Designing a minibinder against a plant PAS domain

The site on this PAS domain-containing protein from Pentapetalae poses a mixed chemical problem. Its strands expose aliphatic and aromatic side chains, while acidic residues and an arginine lie around them. A binder has to cover the nonpolar surface without stranding the polar groups beside it.

Target sequence: MKGQEAVHGSGKRLKCAKNVEQEQENEEEEGGEEEEEEEGSELPSKPGNFYYPMVPSAFVVSDALEPDFPIIYVNTVFENFTGYRADEVLGRNCRFLQYRDPRAQRRHPLVDPVVVSEIRRCLEEGFEFQGELLNFRKDGTPLVNRLRLAPIHDDDGTVTHIIGIQVFSEANIDLSRVSVSGF

Starting binder, 69 residues: MKKKLRLYSDKYGTYYEDVVELPNGMKITRVYDEDGRLVELKDEEGRSISVDSKTGRKILERLMELLEE

Modelled complex:
């Protein structure tokens, strides 16, 4: 329904350079050594990491002048990670990502209601949000959504749009325990 | 950011485009009309993100701020 979630996330982007020593690179046969690869990698925070195409950010724009903040744009990264195509999400509020069964339209019990409430407050009051929450692909696979939301104001100070950046990753959650009612 | 304009014309006029790369690697194409006004932002797949000059400038500015942490 309306609003997304409330929040309490951590904001800072950490540097996660601590990848396991990437096991053995594939090969190094480049004869002319020395020209090594550069690292223009943005390992750094912005450092993405390397490069794994599955890491890029999803990007969403929602209309803040219409009821319930309907989506008006999503990029291809959003489609790839969530499993929803743009044409099935335009016009909807993003909360459907909190549904494990898209037909049930019901927030999964493990989605933190405090985070949901904070997102809704930020959307309604025009504040930025940064935090993480549990989401689901269309096929029900759980994801962690590292979400940032920011309002766009017109010259009169009215919030007209909300932009959202999401970095999705696998969620390590045992969903079977939730069906036992949270045991 | 490196700016690199490309010209093209269609039945509505002449346009200039350049590509901005954001800190997270995302690339956005800015489309300008012949008077230098931003008239559209597009993503790498050509989808329109904004077709209004003021909204587009504000969206790009906020994206840059958010992505620089």
């Amino acid at each position: 329904m309306k609003g997304q979630e409330a929040v309490h996330g951590s904001g800072k982007r950490l540097k996660c350079a601590k990848n396991v020593e990437q096991e053995q690179e594939n090969e190094e046969e480049e004869g002319g050594e020395e020209e090594e690869e550069e690292e223009g990698s943005e390992l750094p925070s912005k450092p993405g990491n390397f490069y794994y195409p599955m890491v890029p950010s999803a990007f969403v724009v929602s209309d803040a002048l219409e009821p319930d903040f309907p989506i008006i744009y999503v990029n291809t990264v959003f489609e790839n990670f969530t499993g929803y195509r743009a044409d099935e999400v335009l016009g909807r509020n993003c909360r459907f990502l909190q549904y494990r069964d898209p037909r049930a339209q019901r927030r999964h019990p493990l989605v933190d209601p405090v985070v949901v409430s904070e997102i809704r407050r930020c959307l309604e009051e025009g504040f930025e949000f940064q935090g993480e929450l549990l989401n689901f692909r269309k096929d029900g696979t759980p994801l962690v959504n590292r979400l940032r939301l920011a309002p766009i104001h017109d010259d009169d100070g009215t919030v007209t749009h909300i932009i959202g950046i999401q970095v999705f990753s696998e969620a390590n959650i045992d969903l079977s325990r939730v069906s036992v009612s949270g045991f | 950011m490196k700016k690199k304009l490309r010209l093209y014309s269609d039945k509505y006029g002449t346009y200039y485009e350049d590509v901005v790369e954001l800190p997270n690697g995302m690339k956005i194409t800015r489309v300008y009309d012949e008077d230098g006004r931003l008239v559209e932002l597009k993503d790498e797949e050509g989808r329109s993100i904004s077709v209004d000059s003021k909204t587009g400038r504000k969206i790009l500015e906020r994206l840059m701020e958010l992505l620089e942490e």

All structures and outcomes here are computed, with a prediction rather than an assay deciding each comparison. Each design is built on the best so far, called the template, and compared with it. Substitutions always refer to the binder.

At the start, the binder's helix lays Ile59, Arg62, Leu63 and Leu66 across target Phe59, Ala150, Ile152, Ile163 and Ile165. Its strand residues Asp43, Arg47 and Ile49 gather around target Tyr73, and salt bridges reach target Glu79, Glu128 and Asp155.

Carrying Lys58Gly, Leu63Phe and Leu66Val, all in the helix, the binder is predicted to bind less well than the template. Lys58 lies along target residues 152 to 154 and pairs with Asp155, whereas glycine makes no lasting contact. In a different pose, Phe63 trades target Phe59 and Ile165 for Val61, Ile152 and His161, and Val66 trades Ala150 for Ile152. Lost charge pairing, glycine's poor helix propensity and the altered packing could each contribute.

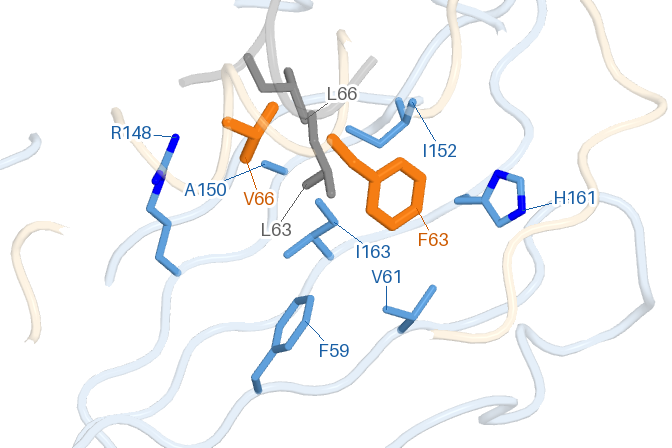
Leu66Val and Leu63Phe near target Phe59, Ile152 and Ile163, with old side chains gray, new ones orange and target residues blue. Throughout, dashed lines are the polar contacts of just the one model drawn; the description keeps to bonds found in a majority of the models.

In the Pro23Trp, Arg47Lys and Ile49Val variant, predicted recognition of the target is far poorer than in the template. Trp23, in a loop, only grazes target Met54. On the strand, Lys47 keeps the contacts with target Tyr73 and the Val74 backbone but loses the salt bridge to Glu79, perhaps for want of arginine's reach. The smaller Val49 still meets target Phe59 and Tyr73. The lost bridge is a plausible cause, though it is not tested alone.

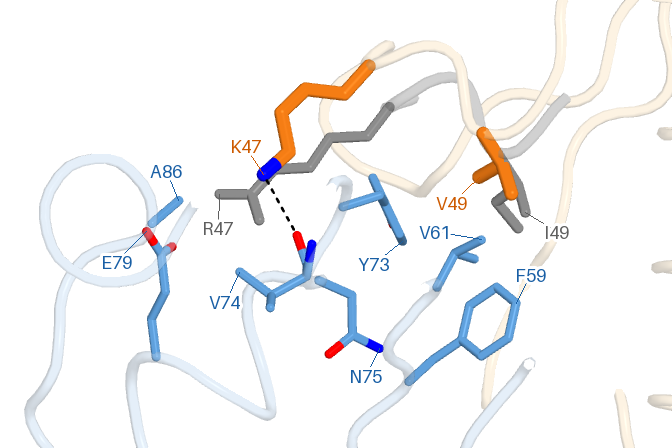
Arg47Lys and Ile49Val near target Phe59, Tyr73, Val74 and Glu79.

Variant Glu69Gln shows essentially no change in predicted affinity, so the template stays. The terminal glutamate only brushes target Arg148, and the neutral amide brushes both Arg148 and Glu128. So loose a contact probably makes the charge unimportant in this pose.

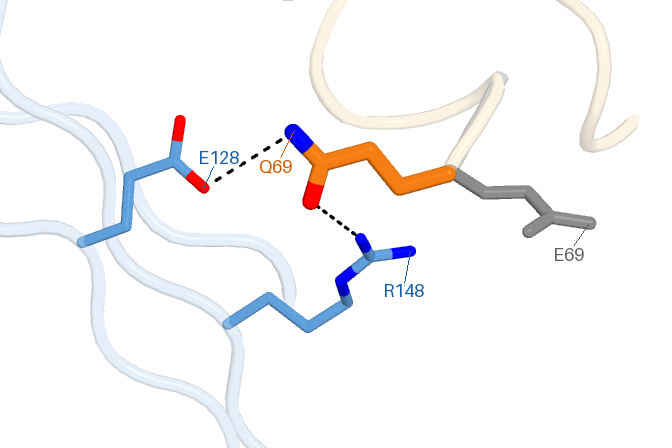
Glu69Gln beside target Glu128 and Arg148, with the old binder overlaid on the new pose.

After Leu66Gln, the computed affinity is lower. This helix position keeps its backbone hydrogen bond to target Arg148 and its contact with Ala150, but moves from Ile163 to Ile165. A polar amide is likely a poorer partner than leucine for these aliphatic side chains. A new hydrogen bond from binder Arg62 to the target Pro151 backbone does not make up the difference.

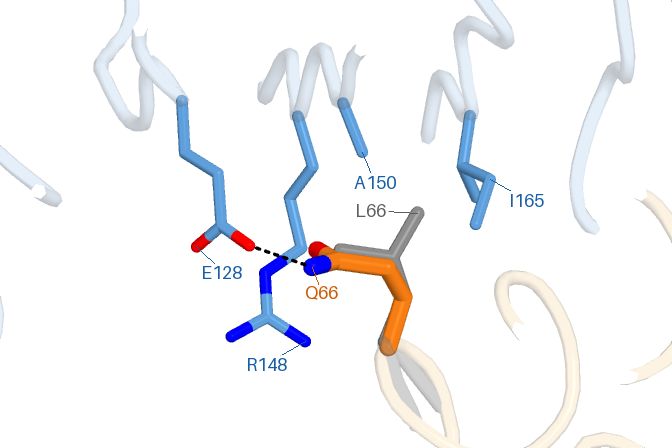
Leu66Gln near target Arg148, Ala150 and Ile165, with the old binder overlaid on the new pose.

With Asp43Val, Arg47Met and Ile49Leu on its strands, the binder is expected to bind far more weakly than the template. All three new side chains touch target Tyr73, with Val43 also reaching Phe59 and Asn75, and Leu49 exchanging Phe59 for Val61. Backbone hydrogen bonds to Tyr73 appear, but the binder loses Asp43's own hydrogen bond and the Arg47 salt bridge to target Glu79. The result suggests that this patch needs polar partners as well as nonpolar cover.

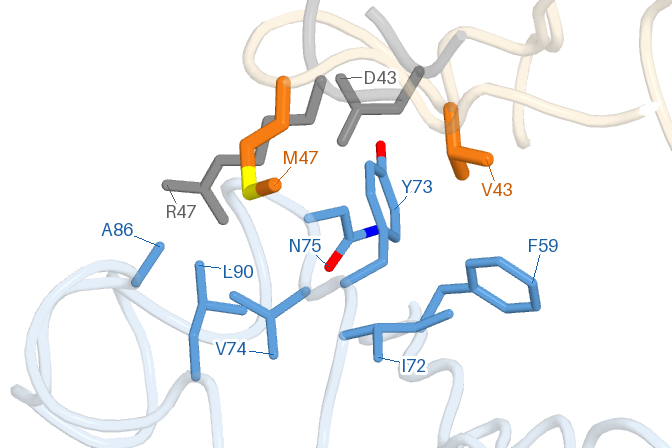
Arg47Met and Asp43Val near target Phe59, Tyr73 and Asn75, with the old binder overlaid on the new pose.

In the Lys54Phe, Leu63Met and Glu69Pro variant, modelled recognition is much poorer. Phe54 rests against target Asp154 and Asp155, putting a nonpolar ring where lysine offers a countercharge, and binder Lys58 also loses its bridge to Asp155. Met63 holds target Phe59 but lets go of Ile163 and Ile165, while Pro69 has no stable contact. Both the acidic loop and the hydrophobic strands seem less well served, and the blame cannot be divided.

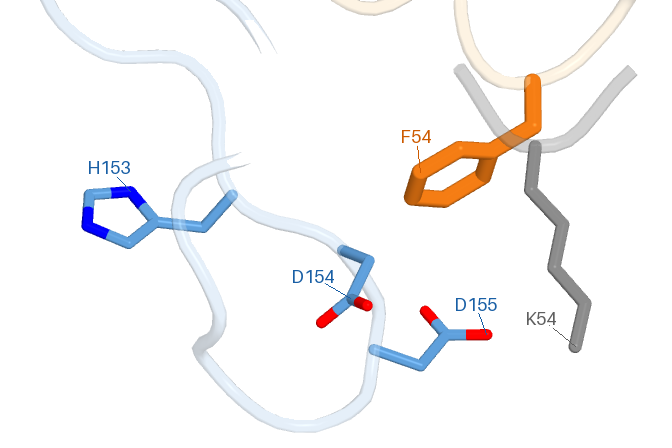
Lys54Phe beside target His153, Asp154 and Asp155.

Variant Arg47Gln, Arg62Glu and Leu63Phe shows a large loss in predicted affinity. No reliable pose emerges, so only the old contacts can be read. Binder Arg47 and Arg62 pair with target Glu79 and Glu128, respectively; glutamine removes one charge and glutamate reverses the other. Repulsion from Glu128 is a reasonable suspicion, and the ring at 63 may also fit poorly where leucine sits.

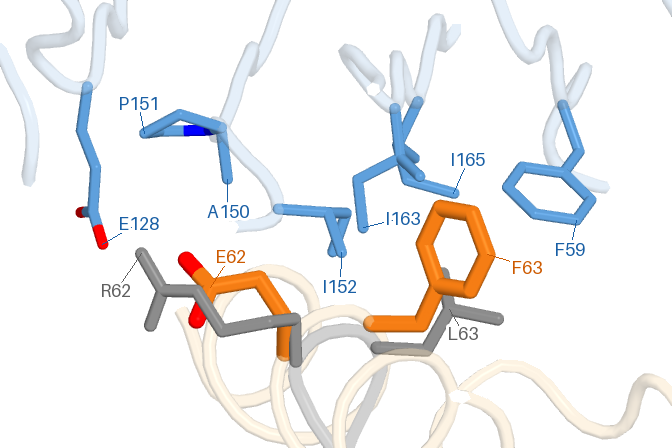
Arg62Glu and Leu63Phe near target Phe59, Glu128 and Ile163, with the variant overlaid on the earlier pose.

After Glu69Tyr, the predicted affinity is lower. Like the glutamate, the tyrosine barely reaches target Arg148, and it adds only glancing contacts with Asn49 and Tyr51. The ring finds no firm seat, but the contacts do not explain why it costs more than glutamine does.

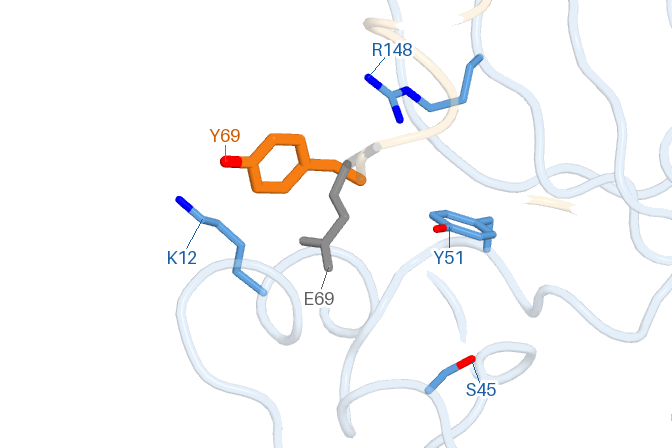
Glu69Tyr near target Tyr51 and Arg148.

Carrying Glu45Gly, the binder is impaired in predicted binding relative to the template. Glu45 sits in a loop and lightly touches target Thr76, a contact that glycine gives up. A side chain here may be useful, or glycine may loosen the loop between binder Asp43 and Arg47.

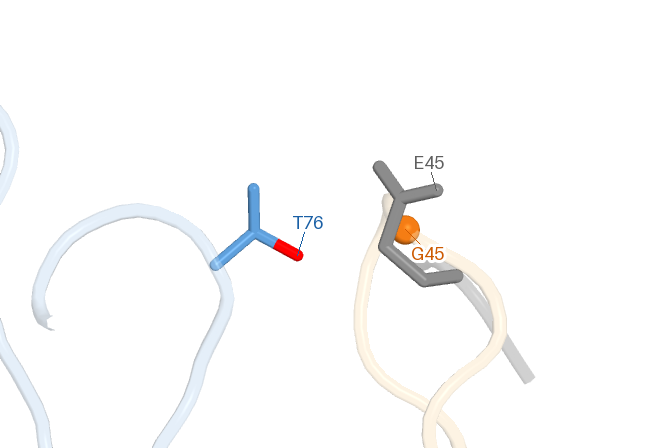
Glu45Gly beside target Thr76.

In the Pro23Ser variant, computed recognition improves, and this design becomes the template. Pro23 has no regular partner, and serine merely skims target Lys46 and Met54, which hardly accounts for the gain. The binder adopts a different pose, so freeing the loop from proline's constraint may help it settle, although that remains an inference.

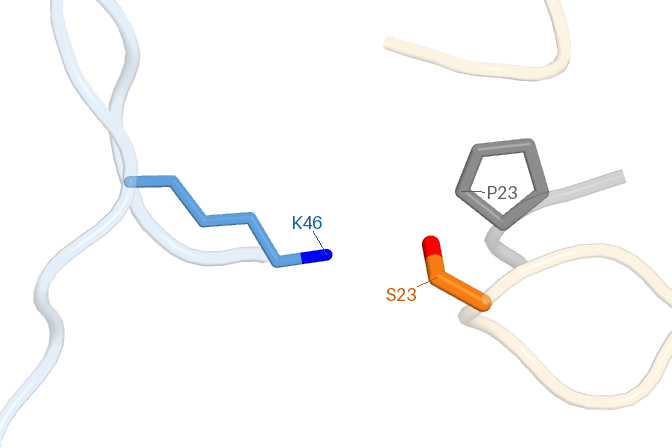
Pro23Ser near target Lys46, with the old binder overlaid on the new pose.

Variant Leu7Ile, Asp10Leu and Glu45Phe gains predicted affinity, and all three substitutions carry forward. Positions 7, in the first strand, and 10, in a loop, stay clear of the target before and after. Glu45 by now rests on target Thr76, and Phe45 does the same with a broad, uncharged face that could suit threonine's methyl group. It is the only direct contact among the three, but indirect effects of the other two cannot be excluded.

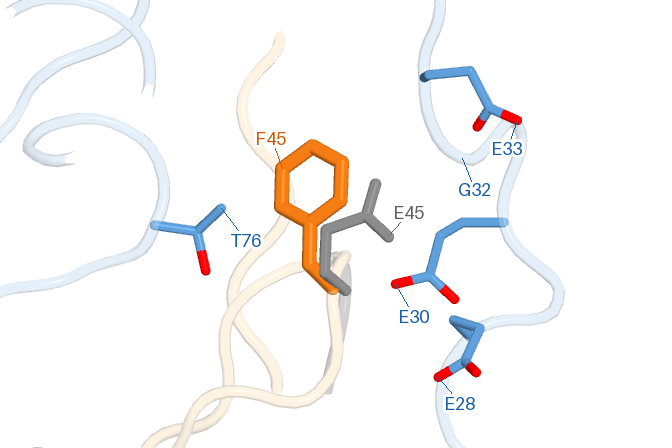
Glu45Phe near target Thr76, Glu30 and Glu33, with the old binder overlaid on the new pose.

After Met26Gln, Thr55Val and Glu69Gln, the modelled affinity is higher, and the template takes on all three. On its strand, Gln26 keeps methionine's contact with target Pro56 and Ser57 and adds a hydrogen bond to the Ser57 backbone, while binder Asn24 loses its bond to that residue. In the helix, Val55 settles against target Asp154, where threonine makes only faint contacts. Gln69 replaces a salt bridge to target Arg148, present in this template, with a hydrogen bond, and binder Arg62 no longer sits close to that like charge. Glu69Gln alone is neutral in the earlier pose, which hints at the other two without isolating either.

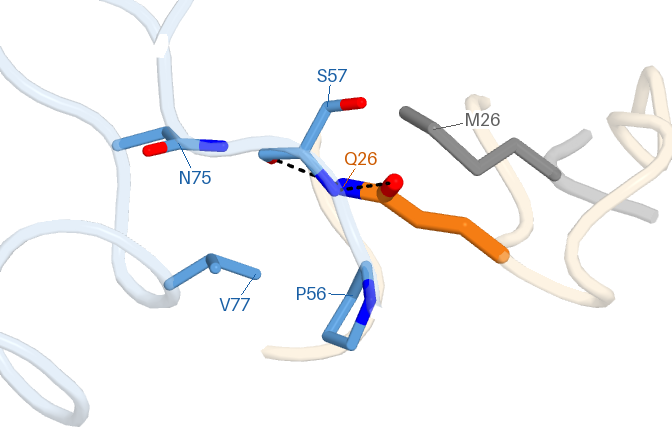
Met26Gln beside target Pro56 and Ser57.

Carrying Lys3Arg, Ser9Lys and Ser23Pro, the binder is about unchanged in predicted binding, and the template is kept. Positions 3 and 9, in a loop and the first strand, remain off the interface. Restoring proline removes only a faint touch on target Met54. Serine at 23 therefore seems dispensable by this stage, unless the other substitutions mask its loss.

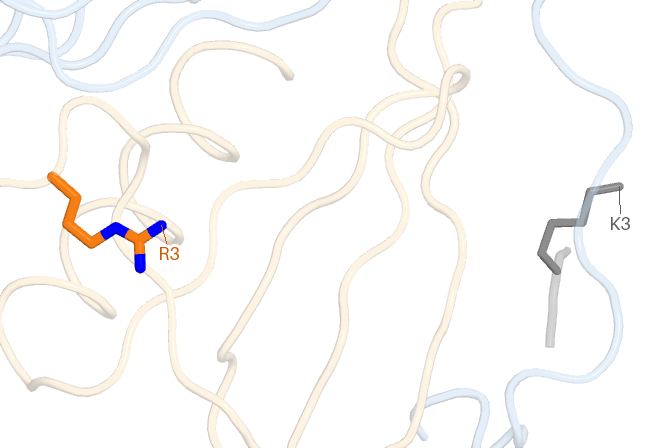
Lys3Arg, with the old binder overlaid on the new pose and no target residue close enough to draw.

In the Asp52Glu variant, predicted recognition is about equal to that of the template, which stays. Asp52 lies in the loop before the helix with no lasting target contact. The longer glutamate keeps the charge and just grazes target Met1 and Ala6, apparently too lightly to matter.

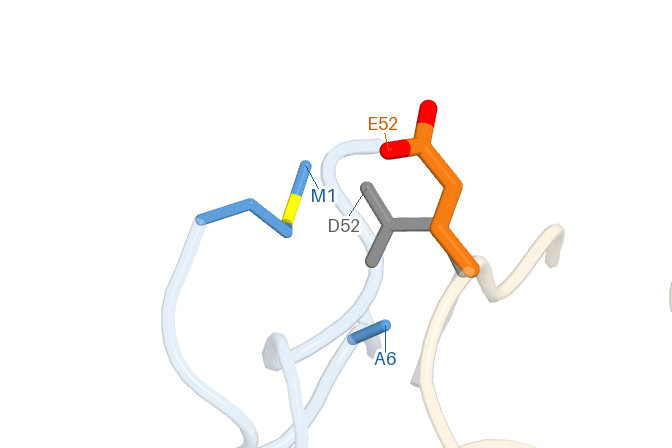
Asp52Glu near target Met1 and Ala6, with the old binder overlaid on the new pose.

Variant Asp52Asn shows no appreciable change in computed affinity and is not carried forward. The amide engages the target no more than the acid does. Together with the glutamate result, this suggests that neither charge nor exact length is critical here.

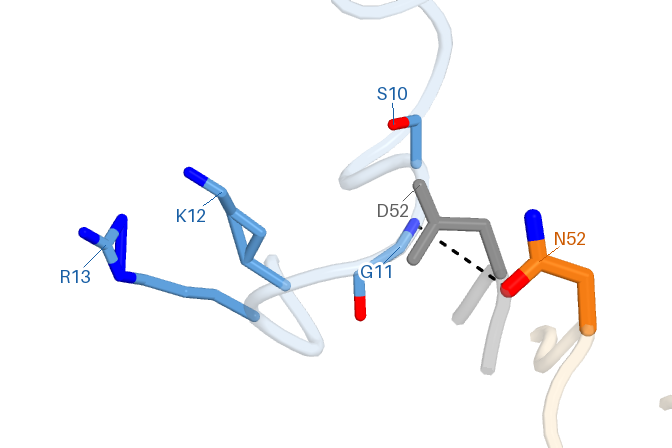
Asp52Asn with target Ser10, Gly11, Lys12 and Arg13.

After Glu68Ala, the expected affinity is about the same, leaving the template in place. Neither residue at this end of the helix holds on to the target, and alanine suits a helix, so little effect is chemically reasonable.

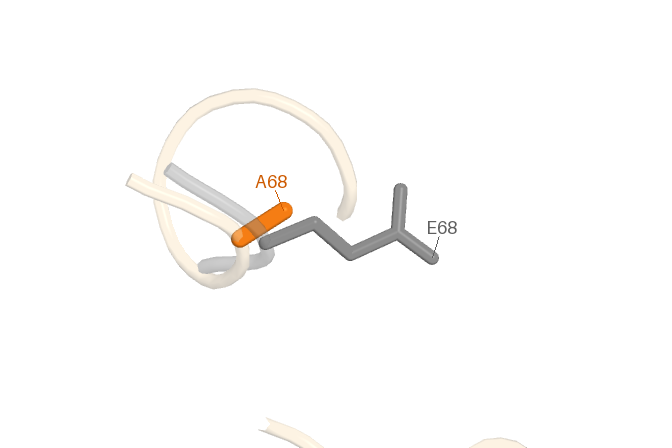
Glu68Ala, with the old binder overlaid on the new pose and no target residue near enough to show.

Carrying Tyr8Phe, Phe45Trp and Ile59Phe, the binder is predicted to be greatly impaired relative to the template. Position 8 stays off the interface, and Trp45 extends from target Thr76 to Val77. The new phenylalanine at binder position 59 meets the same target residues as isoleucine: Val61, Ile152, His161 and Ile163. As the pose shifts, binder Lys54 and Val55 lose target Asp155 and Asp154, despite gains elsewhere such as a bridge from binder Lys4 to target Asp63. The larger ring may push the helix off the acidic loop, though the three substitutions are not separated.

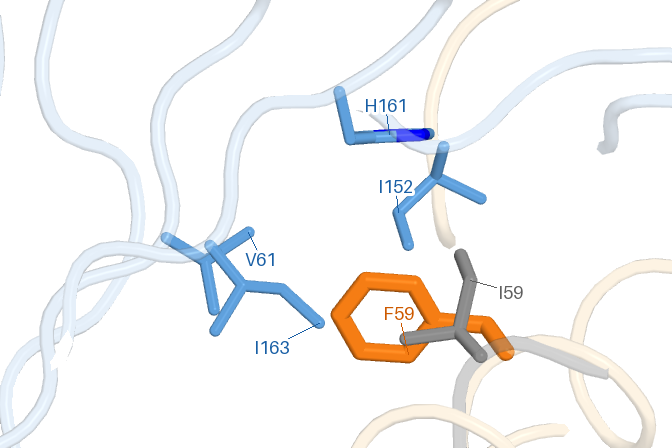
Ile59Phe among target Val61, Ile152, His161 and Ile163, with the old binder overlaid on the new pose.

The best design overall is the template completed by Met26Gln, Thr55Val and Glu69Gln, which also carries Leu7Ile, Asp10Leu, Pro23Ser and Glu45Phe. It is predicted to bind far better than the start, with a confidently modelled interface.

Final binder: MKKKLRIYSLKYGTYYEDVVELSNGQKITRVYDEDGRLVELKDEFGRSISVDSKVGRKILERLMELLEQ

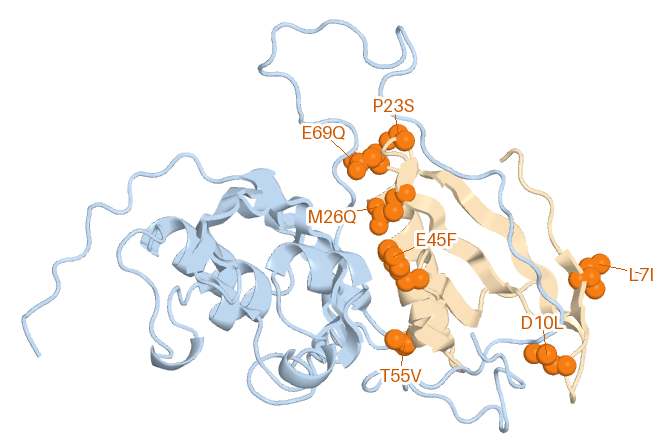
The final complex, with the target pale blue, the binder pale orange and side chains that differ from the start as orange spheres.

For this target, the predictions favor a helix with branched aliphatic side chains, binder Ile59, Leu63, Leu66 and Leu67, covering target Phe59, Val61, Ile152, Ile163 and Ile165. They favor positive charges around that core: binder Arg47 for target Glu79, Arg62 for Glu128, and Lys54 and Lys58 for Asp155. Binder Arg47 and Ile49 also cover target Tyr73. Much of this evidence comes from combined substitutions, so the pattern is firmer than any single assignment.

At the margins, the best model places binder Phe45 and hydrogen-bonding Asp43 at target Thr76, Val55 against Asp154, and the amides of Asn24, Gln26 and Gln69 at the Val55 backbone, the Ser57 backbone and Arg148, respectively. Binder positions 52 and 68 tolerate the changes tried. The predictions disfavor glutamine at 66, glycine at 45 and tyrosine at 69, each tested alone, and more tentatively warn against aromatic rings at 59 or 63 and the removal of basic residues facing the target's acids.